The target is a secondary thiamine-phosphate synthase enzyme from Acidobacteriota, possibly one domain of it. The site spans several strands, their neighbouring loops and part of a helix, and the binder is a 126-residue nanobody.

Target sequence: MEHTTIRLETSCPTEFIDLTDRLASLVAMSGVRTGLLNVQSLHTTLGIIVNEHEPLLLADFATLLEKTAPRQASYRHDDTAVRTVNLTAGERVNGHAHCQALLLAPSACLNVVDGRLRLGQWQRVFVVELDGPRRREISVAIFGERAR

Starting nanobody: QVQLQESGGGLVAAGGSLRLSCAASGNIDENYDLGWYRQAPGKERELVASISYRKLPDYADSVKGRFTISRDNAKNTVYLAMASLKPEDTAVYYCAANRLVPLPGGAKLLEGPDYWGQGTQVTVSS

Predicted starting complex, target first:
């Protein structure tokens, strides 16, 4: 089994970061021929999706996330006069980001076949930043059978 | 092409403080992370703290709350303020720089350090 952490610096409040080529390279370097890759966000405001990498579609995703859980709405999580659990100094106002993240997956598990990540023609793997810019970590585990 | 010069190491009593400095020269721009690693005798070199051009810091768990990294982009200098020092902080401290790999859309991948300083000894006595 191979384990790697991808470390990122994200650049905007909402950002779709295509990691497909990096994940494919990790599979190639692992020597695994048949097995699984799991990619997992280590953050509650960073999601993982598999979808098409088309810039207008990514803009539609951002609109949908904003419509569903707007930054300007009130969230009980942000009320530090009331909340005492997990309260930290200097934390950002980010209830919207947690609510948006609820709608996304924290991880994706993908097949490795013939030494390659098995993706459809239009499938790309994104990490989705909802509370950026931030330093972020993504855990990648690859396991399976190696060539004989 | 990048040279790193550390200063500020020395001997200090437990509970004391030190401030390390590292001046970077050469072609340093917004795509460089600057940071500090340490290596204790018989151990592997480990990340202590790093900081991006945008001043986003990253800390090892063992130093959170005790150490503070900062960066002066005009001087290409990174600082490590170490407080509440413990004997287990004794190590050679290395300044490091690594170029971040830009991704489309502005995010950057962090890769291992490309450049190292010569190291400065920090010794914390009981």
């Amino acid at each position: 089994m191979e384990h790697t952490t991808i470390r990122l610096e994200t650049s905007c409040p909402t950002e779709f970061i295509d990691l497909t080529d990096r994940l494919a390279s990790l599979v190639a370097m692992s020597g695994v021929r048949t097995g699984l890759l799991n990619v997992q966000s280590l953050h509650t405001t960073l999601g993982i999706i598999v979808n098409e990498h088309e810039p207008l579609l990514l803009a539609d995703f951002a609109t949908l996330l904003e419509k569903t859980a707007p930054r300007q709405a009130s969230y009980r999580h942000d009320d530090t006069a009331v909340r005492t659990v997990n309260l930290t100094a200097g934390e950002r106002v980010n209830g919207h980001a947690h609510c948006q993240a609820l709608l996304l997956a924290p991880s994706a598990c993908l097949n490795v076949v013939d030494g390659r990540l098995r993706l459809g023609q239009w499938q790309r793997v994104f990490v989705v930043e909802l509370d950026g810019p931030r330093r972020r970590e993504i855990s990648v585990a690859i396991f399976g059978e190696r060539a004989r | 092409q990048v040279q790193l010069q550390e200063s500020g190491g020395g001997l200090v009593a437990a509970g004391g403080s030190l401030r390390l400095s590292c001046a970077a020269s050469g072609n340093i721009d917004e795509n460089y992370d600057l940071g500090w690693y340490r290596q204790a005798p018989g151990k592997e070199r480990e990340l202590v703290a790093s900081i991006s051009y945008r001043k986003l810091p990253d800390y090892a768990d063992s130093v959170k709350g005790r150490f503070t990294i900062s960066r002066d982009n005009a001087k290409n200098t990174v600082y490590l303020a170490m407080a509440s020092l413990k004997p287990e902080d004794t190590a050679v401290y290395y300044c490091a720089a690594n170029r971040l790999v830009p991704l489309p859309g502005g995010a950057k991948l962090l890769e291992g350090p490309d450049y190292w300083g010569q190291g400065t000894q920090v010794t914390v006595s009981s």

Numbering runs sequentially along each chain, not by an antibody scheme. The site includes target residues R7 to S11, E15, I17, R22 and P133 to R135. Every swap is in the binder, and each round starts from the best design so far. All structures and binding effects here come from computation, not experiment.

## Round 1

Problem: P57 in CDR2 grazes target R135. A107 in CDR3 rests on target I17, its backbone hydrogen-bonded to E15. What does P57I/A107Q do to predicted binding?

Solution: It weakens it sharply, leaving no reliable pose. Glutamine may crowd I17, though either swap could be responsible.

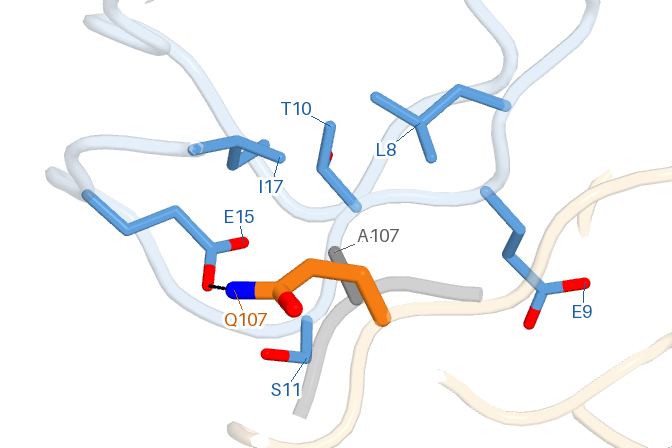
A107Q near target E15 and I17, with the old side chain gray, the new one orange and target residues blue. Here and below, any dashes link polar atoms that lie close in one sampled model; the text counts only contacts that most of the models share.

## Round 2

Problem: S50 in CDR2 brushes target R7 and R135, and L109 in CDR3 lies against target L8. Does S50I/L109Y represent a predicted improvement?

Solution: No; it is about level, and the starting design stays. I50 leans on target R135 and Y109 trades L8 for R22, so gains and losses may cancel.

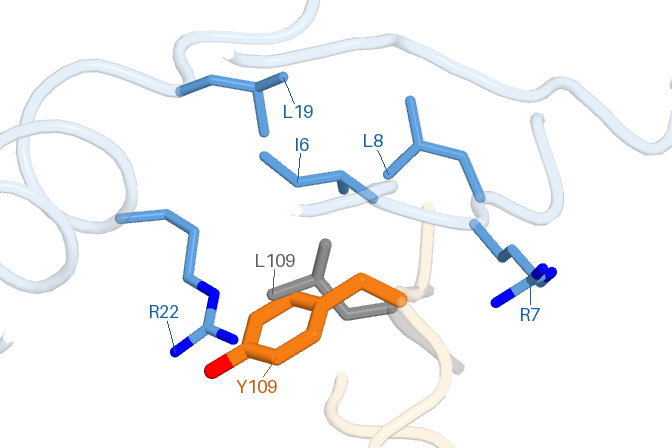
L109Y near target L8 and R22.

## Round 3

Problem: R54 in CDR2 hydrogen-bonds to the backbone of target S11 and rests on P133, while binder L109 meets target L8. Say we engineer in R54L/L109N. Predicted gain, loss or no real change?

Solution: A large loss, with no dependable pose. Leucine cannot make arginine's side-chain hydrogen bond, and asparagine is a poor partner for L8; both may matter.

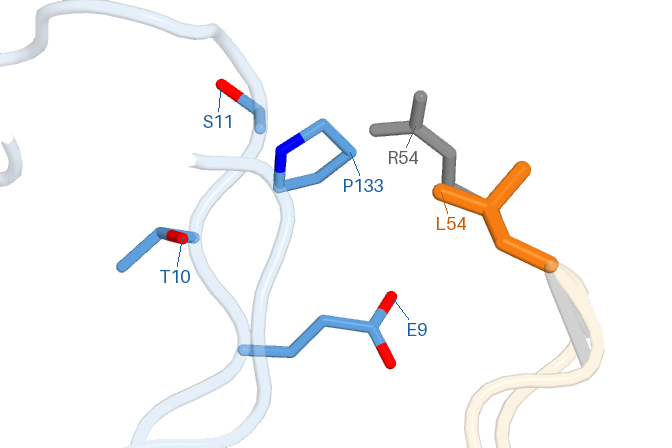
R54L near target S11 and P133, the variant overlaid on the earlier pose.

## Round 4

Problem: R54 reaches target S11 and P133, and A107 meets target E15 and I17. What does R54A/A107E do to modelled binding?

Solution: It weakens it greatly, and the pose is uncertain. Alanine lacks arginine's reach, and glutamate may be repelled by target E15.

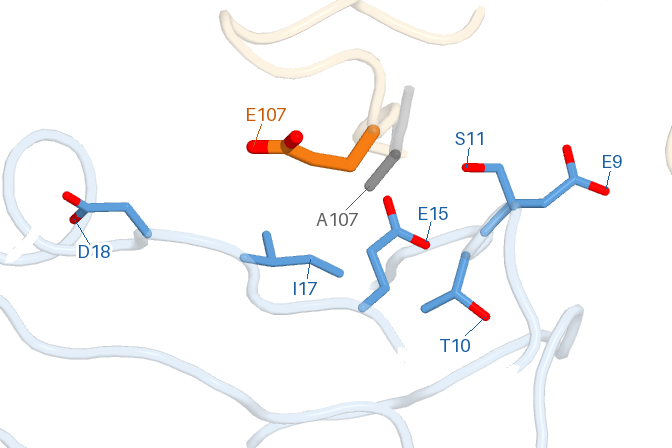
A107E near target E15 and I17.

## Round 5

Problem: G106 in CDR3 skims target S11 and E15, beside A107 on target I17. Is G106F/A107W expected to improve binding?

Solution: No, it is a severe regression with no trustworthy pose. This stretch of loop probably lacks room for two aromatic rings.

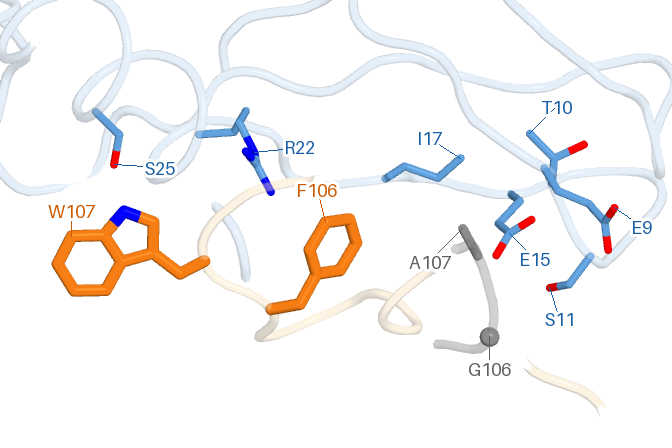
G106F/A107W near target S11, E15 and I17, the variant overlaid on the earlier pose.

## Round 6

Problem: In CDR3, K108 and L110 pair backbone to backbone with target E9 and R7, respectively. L110 also nestles among target R7, L8, E9 and R135. Suppose we make K108Y/L110I. Predicted gain, loss or no real change?

Solution: Gain, and this becomes the best design so far. Both backbone bonds persist, I110 lets go of target E9, and binder R54 forms a salt bridge with it. Tyrosine and isoleucine both favor extended strands, which may steady the pairing.

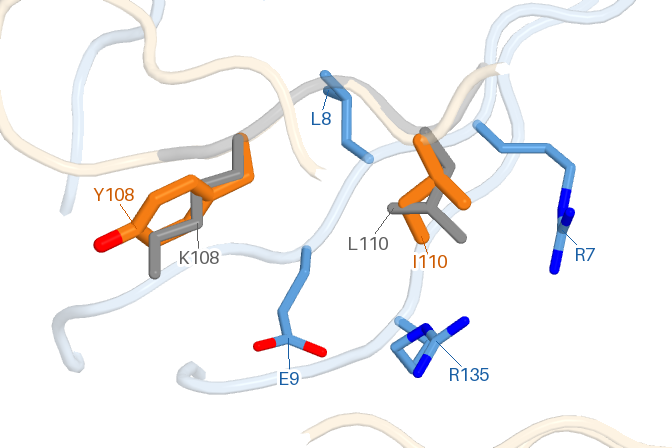
K108Y/L110I against target R7, L8, E9 and R135.

## Round 7

Problem: N98 in CDR3 grazes target R7, while I110 pairs with R7 and presses on R7, L8 and R135. What does N98V/I110Q do to predicted binding?

Solution: It weakens it markedly. The pose shifts, V98 has no lasting contact, and Q110 only brushes target R7, which now pairs with binder Y108. Losing a hydrophobic anchor may let the strand slip.

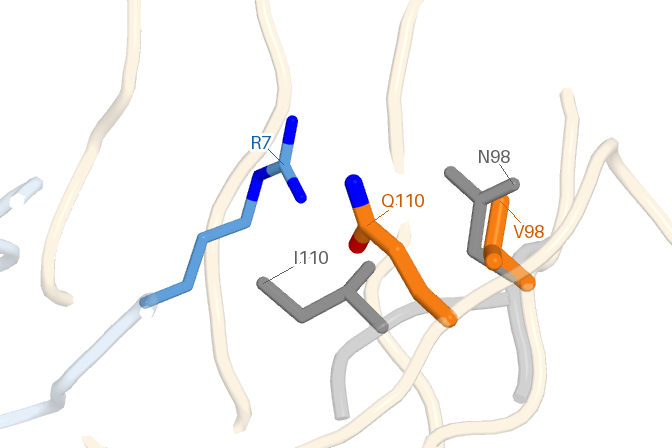
N98V/I110Q near target R7, the old binder overlaid on the new pose.

## Round 8

Problem: Y108 pairs with target E9, and I110 sits among target R7, L8 and R135. Does Y108K/I110Y improve modelled binding?

Solution: No, it is a regression. The backbone pairing holds and Y110 hydrogen-bonds to target R135, but binder R54 and D58 lose their salt bridges to target E9 and R7. The ring may displace its neighbours.

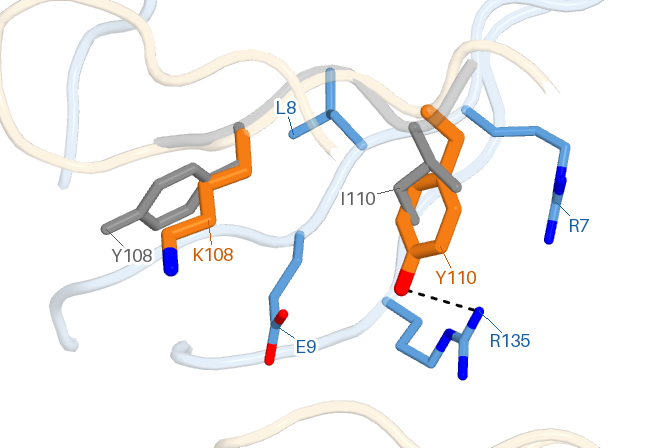
Y108K/I110Y against target R7, L8, E9 and R135.

## Round 9

Problem: R54 now salt-bridges target E9 and hydrogen-bonds to the T10 backbone. L103 in CDR3 lightly touches target L8, I17 and L19. With R54Y/L103I, is the prediction gain, loss or no real change?

Solution: A heavy loss. I103 settles on target I17, but Y54 scarcely reaches E9. Losing arginine's charge and hydrogen bonding is a plausible cause.

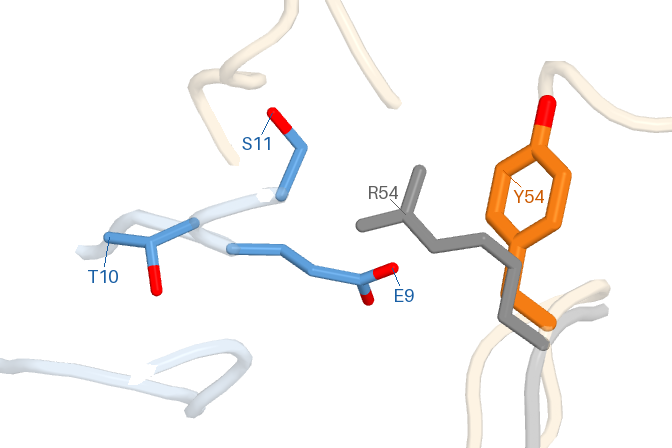
R54Y near target E9, T10 and S11.

## Round 10

Problem: D33 in CDR1 salt-bridges target R135, and G105 in CDR3 skims target S11 and E15. What is D33Y/G105R expected to do to binding?

Solution: Weaken it drastically; no convincing pose emerges. Tyrosine removes a charge pair, and arginine may strain a turn that suits glycine.

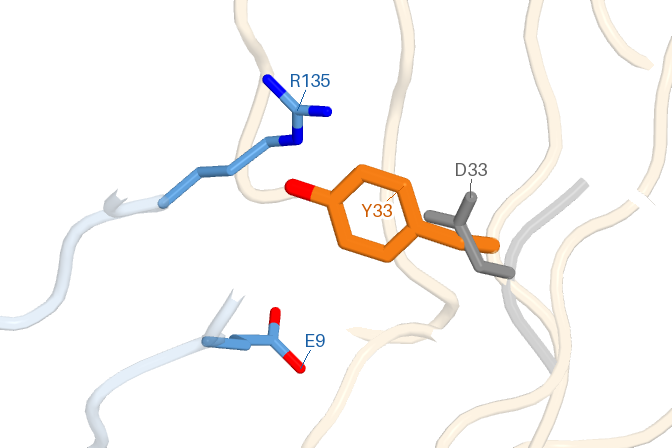
D33Y near target E9 and R135.

## Round 11

Problem: D33 pairs with target R135, and S52 in CDR2 hydrogen-bonds to target E9. Is D33Q/S52W a predicted improvement?

Solution: No, a steep regression. Q33 hydrogen-bonds to target E9 in place of bridging to R135, and W52 finds no stable contact. Both positions may need their short polar side chains.

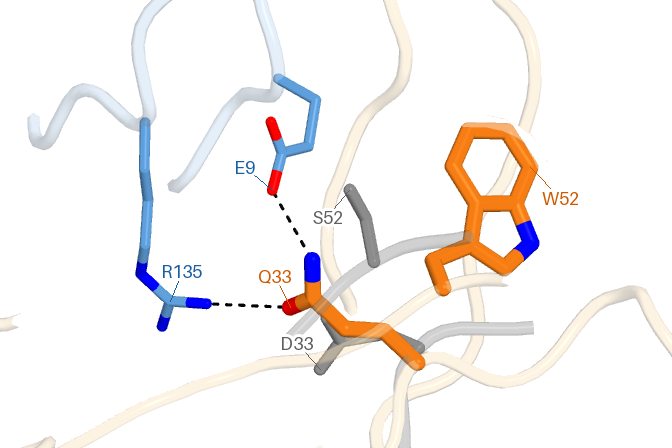
D33Q/S52W near target E9 and R135.

## Round 12

Problem: L109 rests on target L8, while G112 in CDR3 has no lasting target contact. Say we introduce L109I/G112P. Modelled gain, loss or no real change?

Solution: Gain, and this is now the best design so far. I109 touches both target L8 and R22, and binder L100 and I110 close onto target E9. P112 makes no steady contact but may stiffen the loop; the credit cannot be divided.

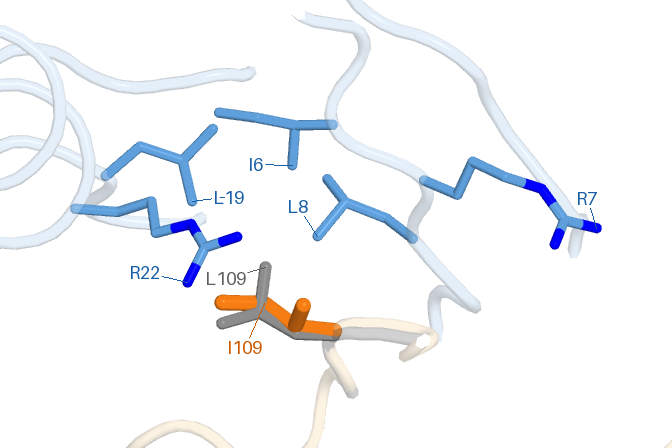
L109I near target L8 and R22.

## Round 13

Problem: S50 brushes target R7 and R135, and L100 in CDR3 lies on target E9. What does S50Y/L100I do to predicted binding?

Solution: It weakens it greatly. The pose shifts, both new residues only graze target R135, and binder D58 loses its salt bridge to target R7. Tyrosine's bulk or isoleucine's branching may push CDR3 out of register.

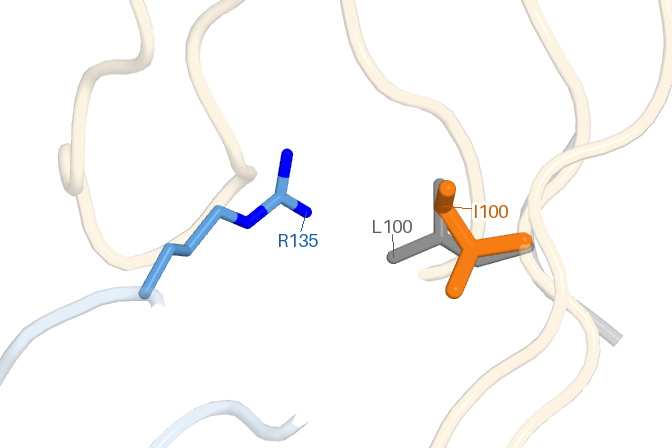
L100I near target R135, the old binder overlaid on the new pose.

## Round 14

Problem: P57 grazes target R135, and I109 touches target L8 and R22. Does P57E/I109L improve computed binding?

Solution: No; it is neither better nor worse, and round 12's design stays. E57 remains marginal to the interface, and L109 keeps target L8 but drops R22. Either aliphatic residue seems workable at 109.

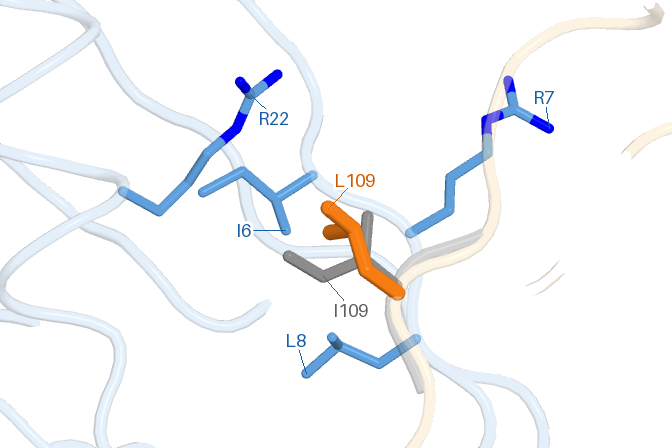
I109L near target L8 and R22.

## Round 15

Problem: S52 hydrogen-bonds to target E9, with which Y108 pairs through its backbone. Suppose we make S52M/Y108R. Predicted gain, loss or no real change?

Solution: Loss. M52 lies against target E9 without a hydrogen bond, and R108 gains a salt bridge to E9 while binder R54 loses its own. The new charge pair may merely replace the old, leaving serine's bond uncompensated.

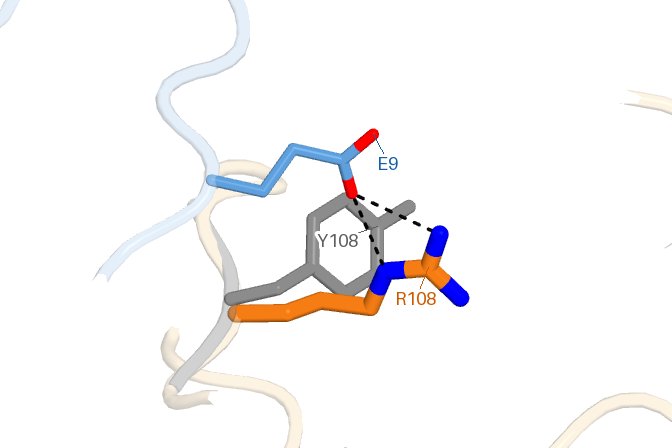
Y108R beside target E9.

## Round 16

Problem: P57 skims target R135, and Y108 pairs with the target E9 backbone. What does P57A/Y108K do to modelled binding?

Solution: It strengthens it, and this becomes the best design so far. Contacts at both positions are unchanged, while binder R54 moves from target E9 back to S11 and P133. These contacts do not clearly explain the gain.

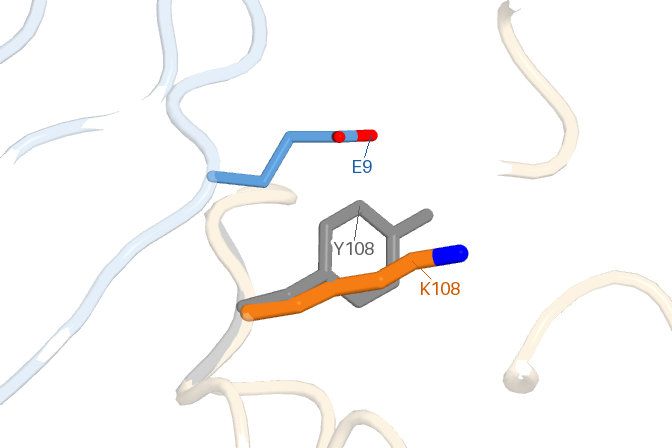
Y108K beside target E9.

## Round 17

Problem: I109 touches target L8 and R22, and I110 sits among target R7, L8, E9 and R135. Is I109Q/I110N a predicted improvement?

Solution: No, a major regression. Q109 lies against target I6 and L8, but N110 retains only R7, and binder D58 loses its salt bridge there. Asparagine is probably too polar to fill this spot.

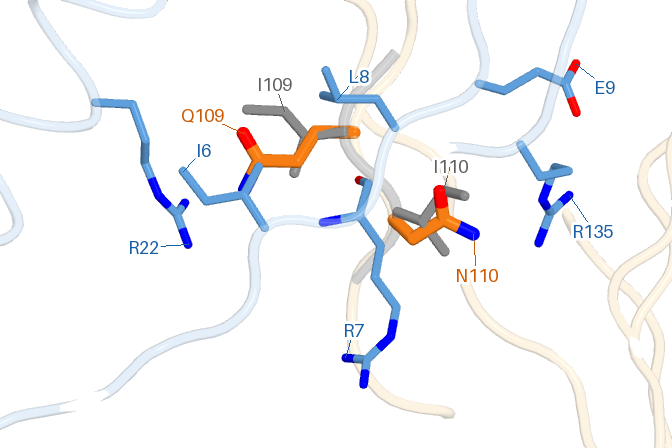
I109Q/I110N near target I6, R7, L8, E9, R22 and R135.

## Round 18

Problem: L103 brushes target L8, I17 and L19, and I110 is tucked among target R7, L8, E9 and R135. Say we engineer in L103I/I110Y. Predicted gain, loss or no real change?

Solution: A large loss, although I103 rests on target I17 and Y110 adds hydrogen bonds to target E9 and R135. The contacts do not account for it, but each swap also appeared in an earlier losing pair.

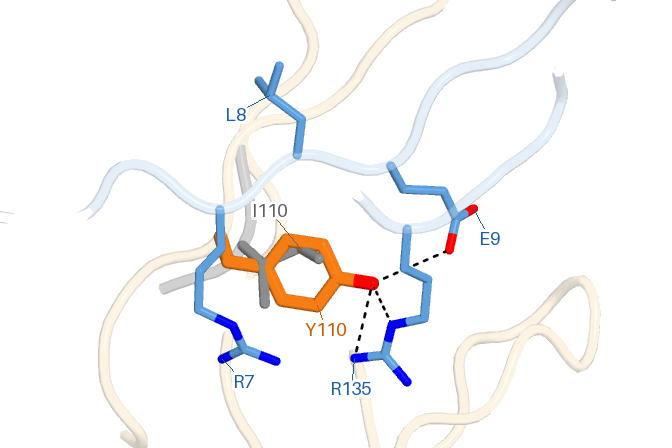
I110Y against target R7, L8, E9 and R135.

## What the predictions favor

The overall best is round 16's design, which carries P57A/L109I/L110I/G112P, with position 108 back to lysine. It is predicted to bind far better than the start, with a confidently modelled interface.

Final nanobody: QVQLQESGGGLVAAGGSLRLSCAASGNIDENYDLGWYRQAPGKERELVASISYRKLADYADSVKGRFTISRDNAKNTVYLAMASLKPEDTAVYYCAANRLVPLPGGAKIIEPPDYWGQGTQVTVSS

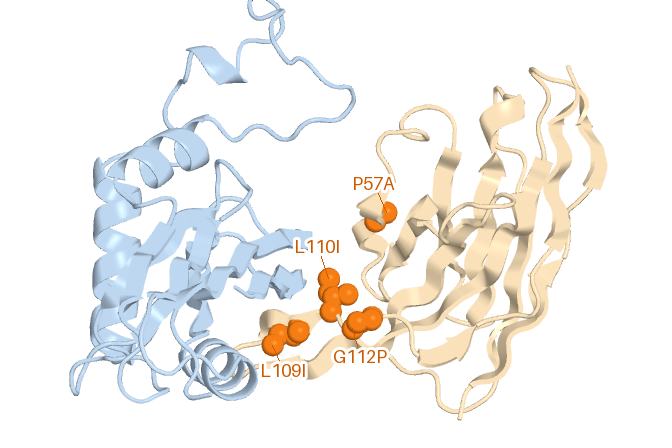
The final complex, with the target pale blue, the binder pale orange and side chains that differ from the start as orange spheres.

Since swaps came in pairs, preferences at single positions are inferences. The predictions favor a CDR3 strand whose backbone at 108 and 110 pairs with target E9 and R7. Position 110 suits a branched aliphatic residue such as isoleucine, 109 suits isoleucine or leucine against target L8, and 108 accepts lysine or tyrosine. A small A107 fits against target I17, and proline sits well at 112.

Around that strand, the models favor matched polar partners: binder D33 and D58 for target R135 and R7, S52 for target E9, R54 for the target's E9 to S11 stretch, and E111 for target R22. Binder L56 adds a hydrophobic surface against target P133 to R135. Avoid polar amides or tyrosine at 110, bulk at 105 to 107, and replacing D33, S52 or R54: every variant that did so is predicted to bind worse, even when it gained hydrogen bonds.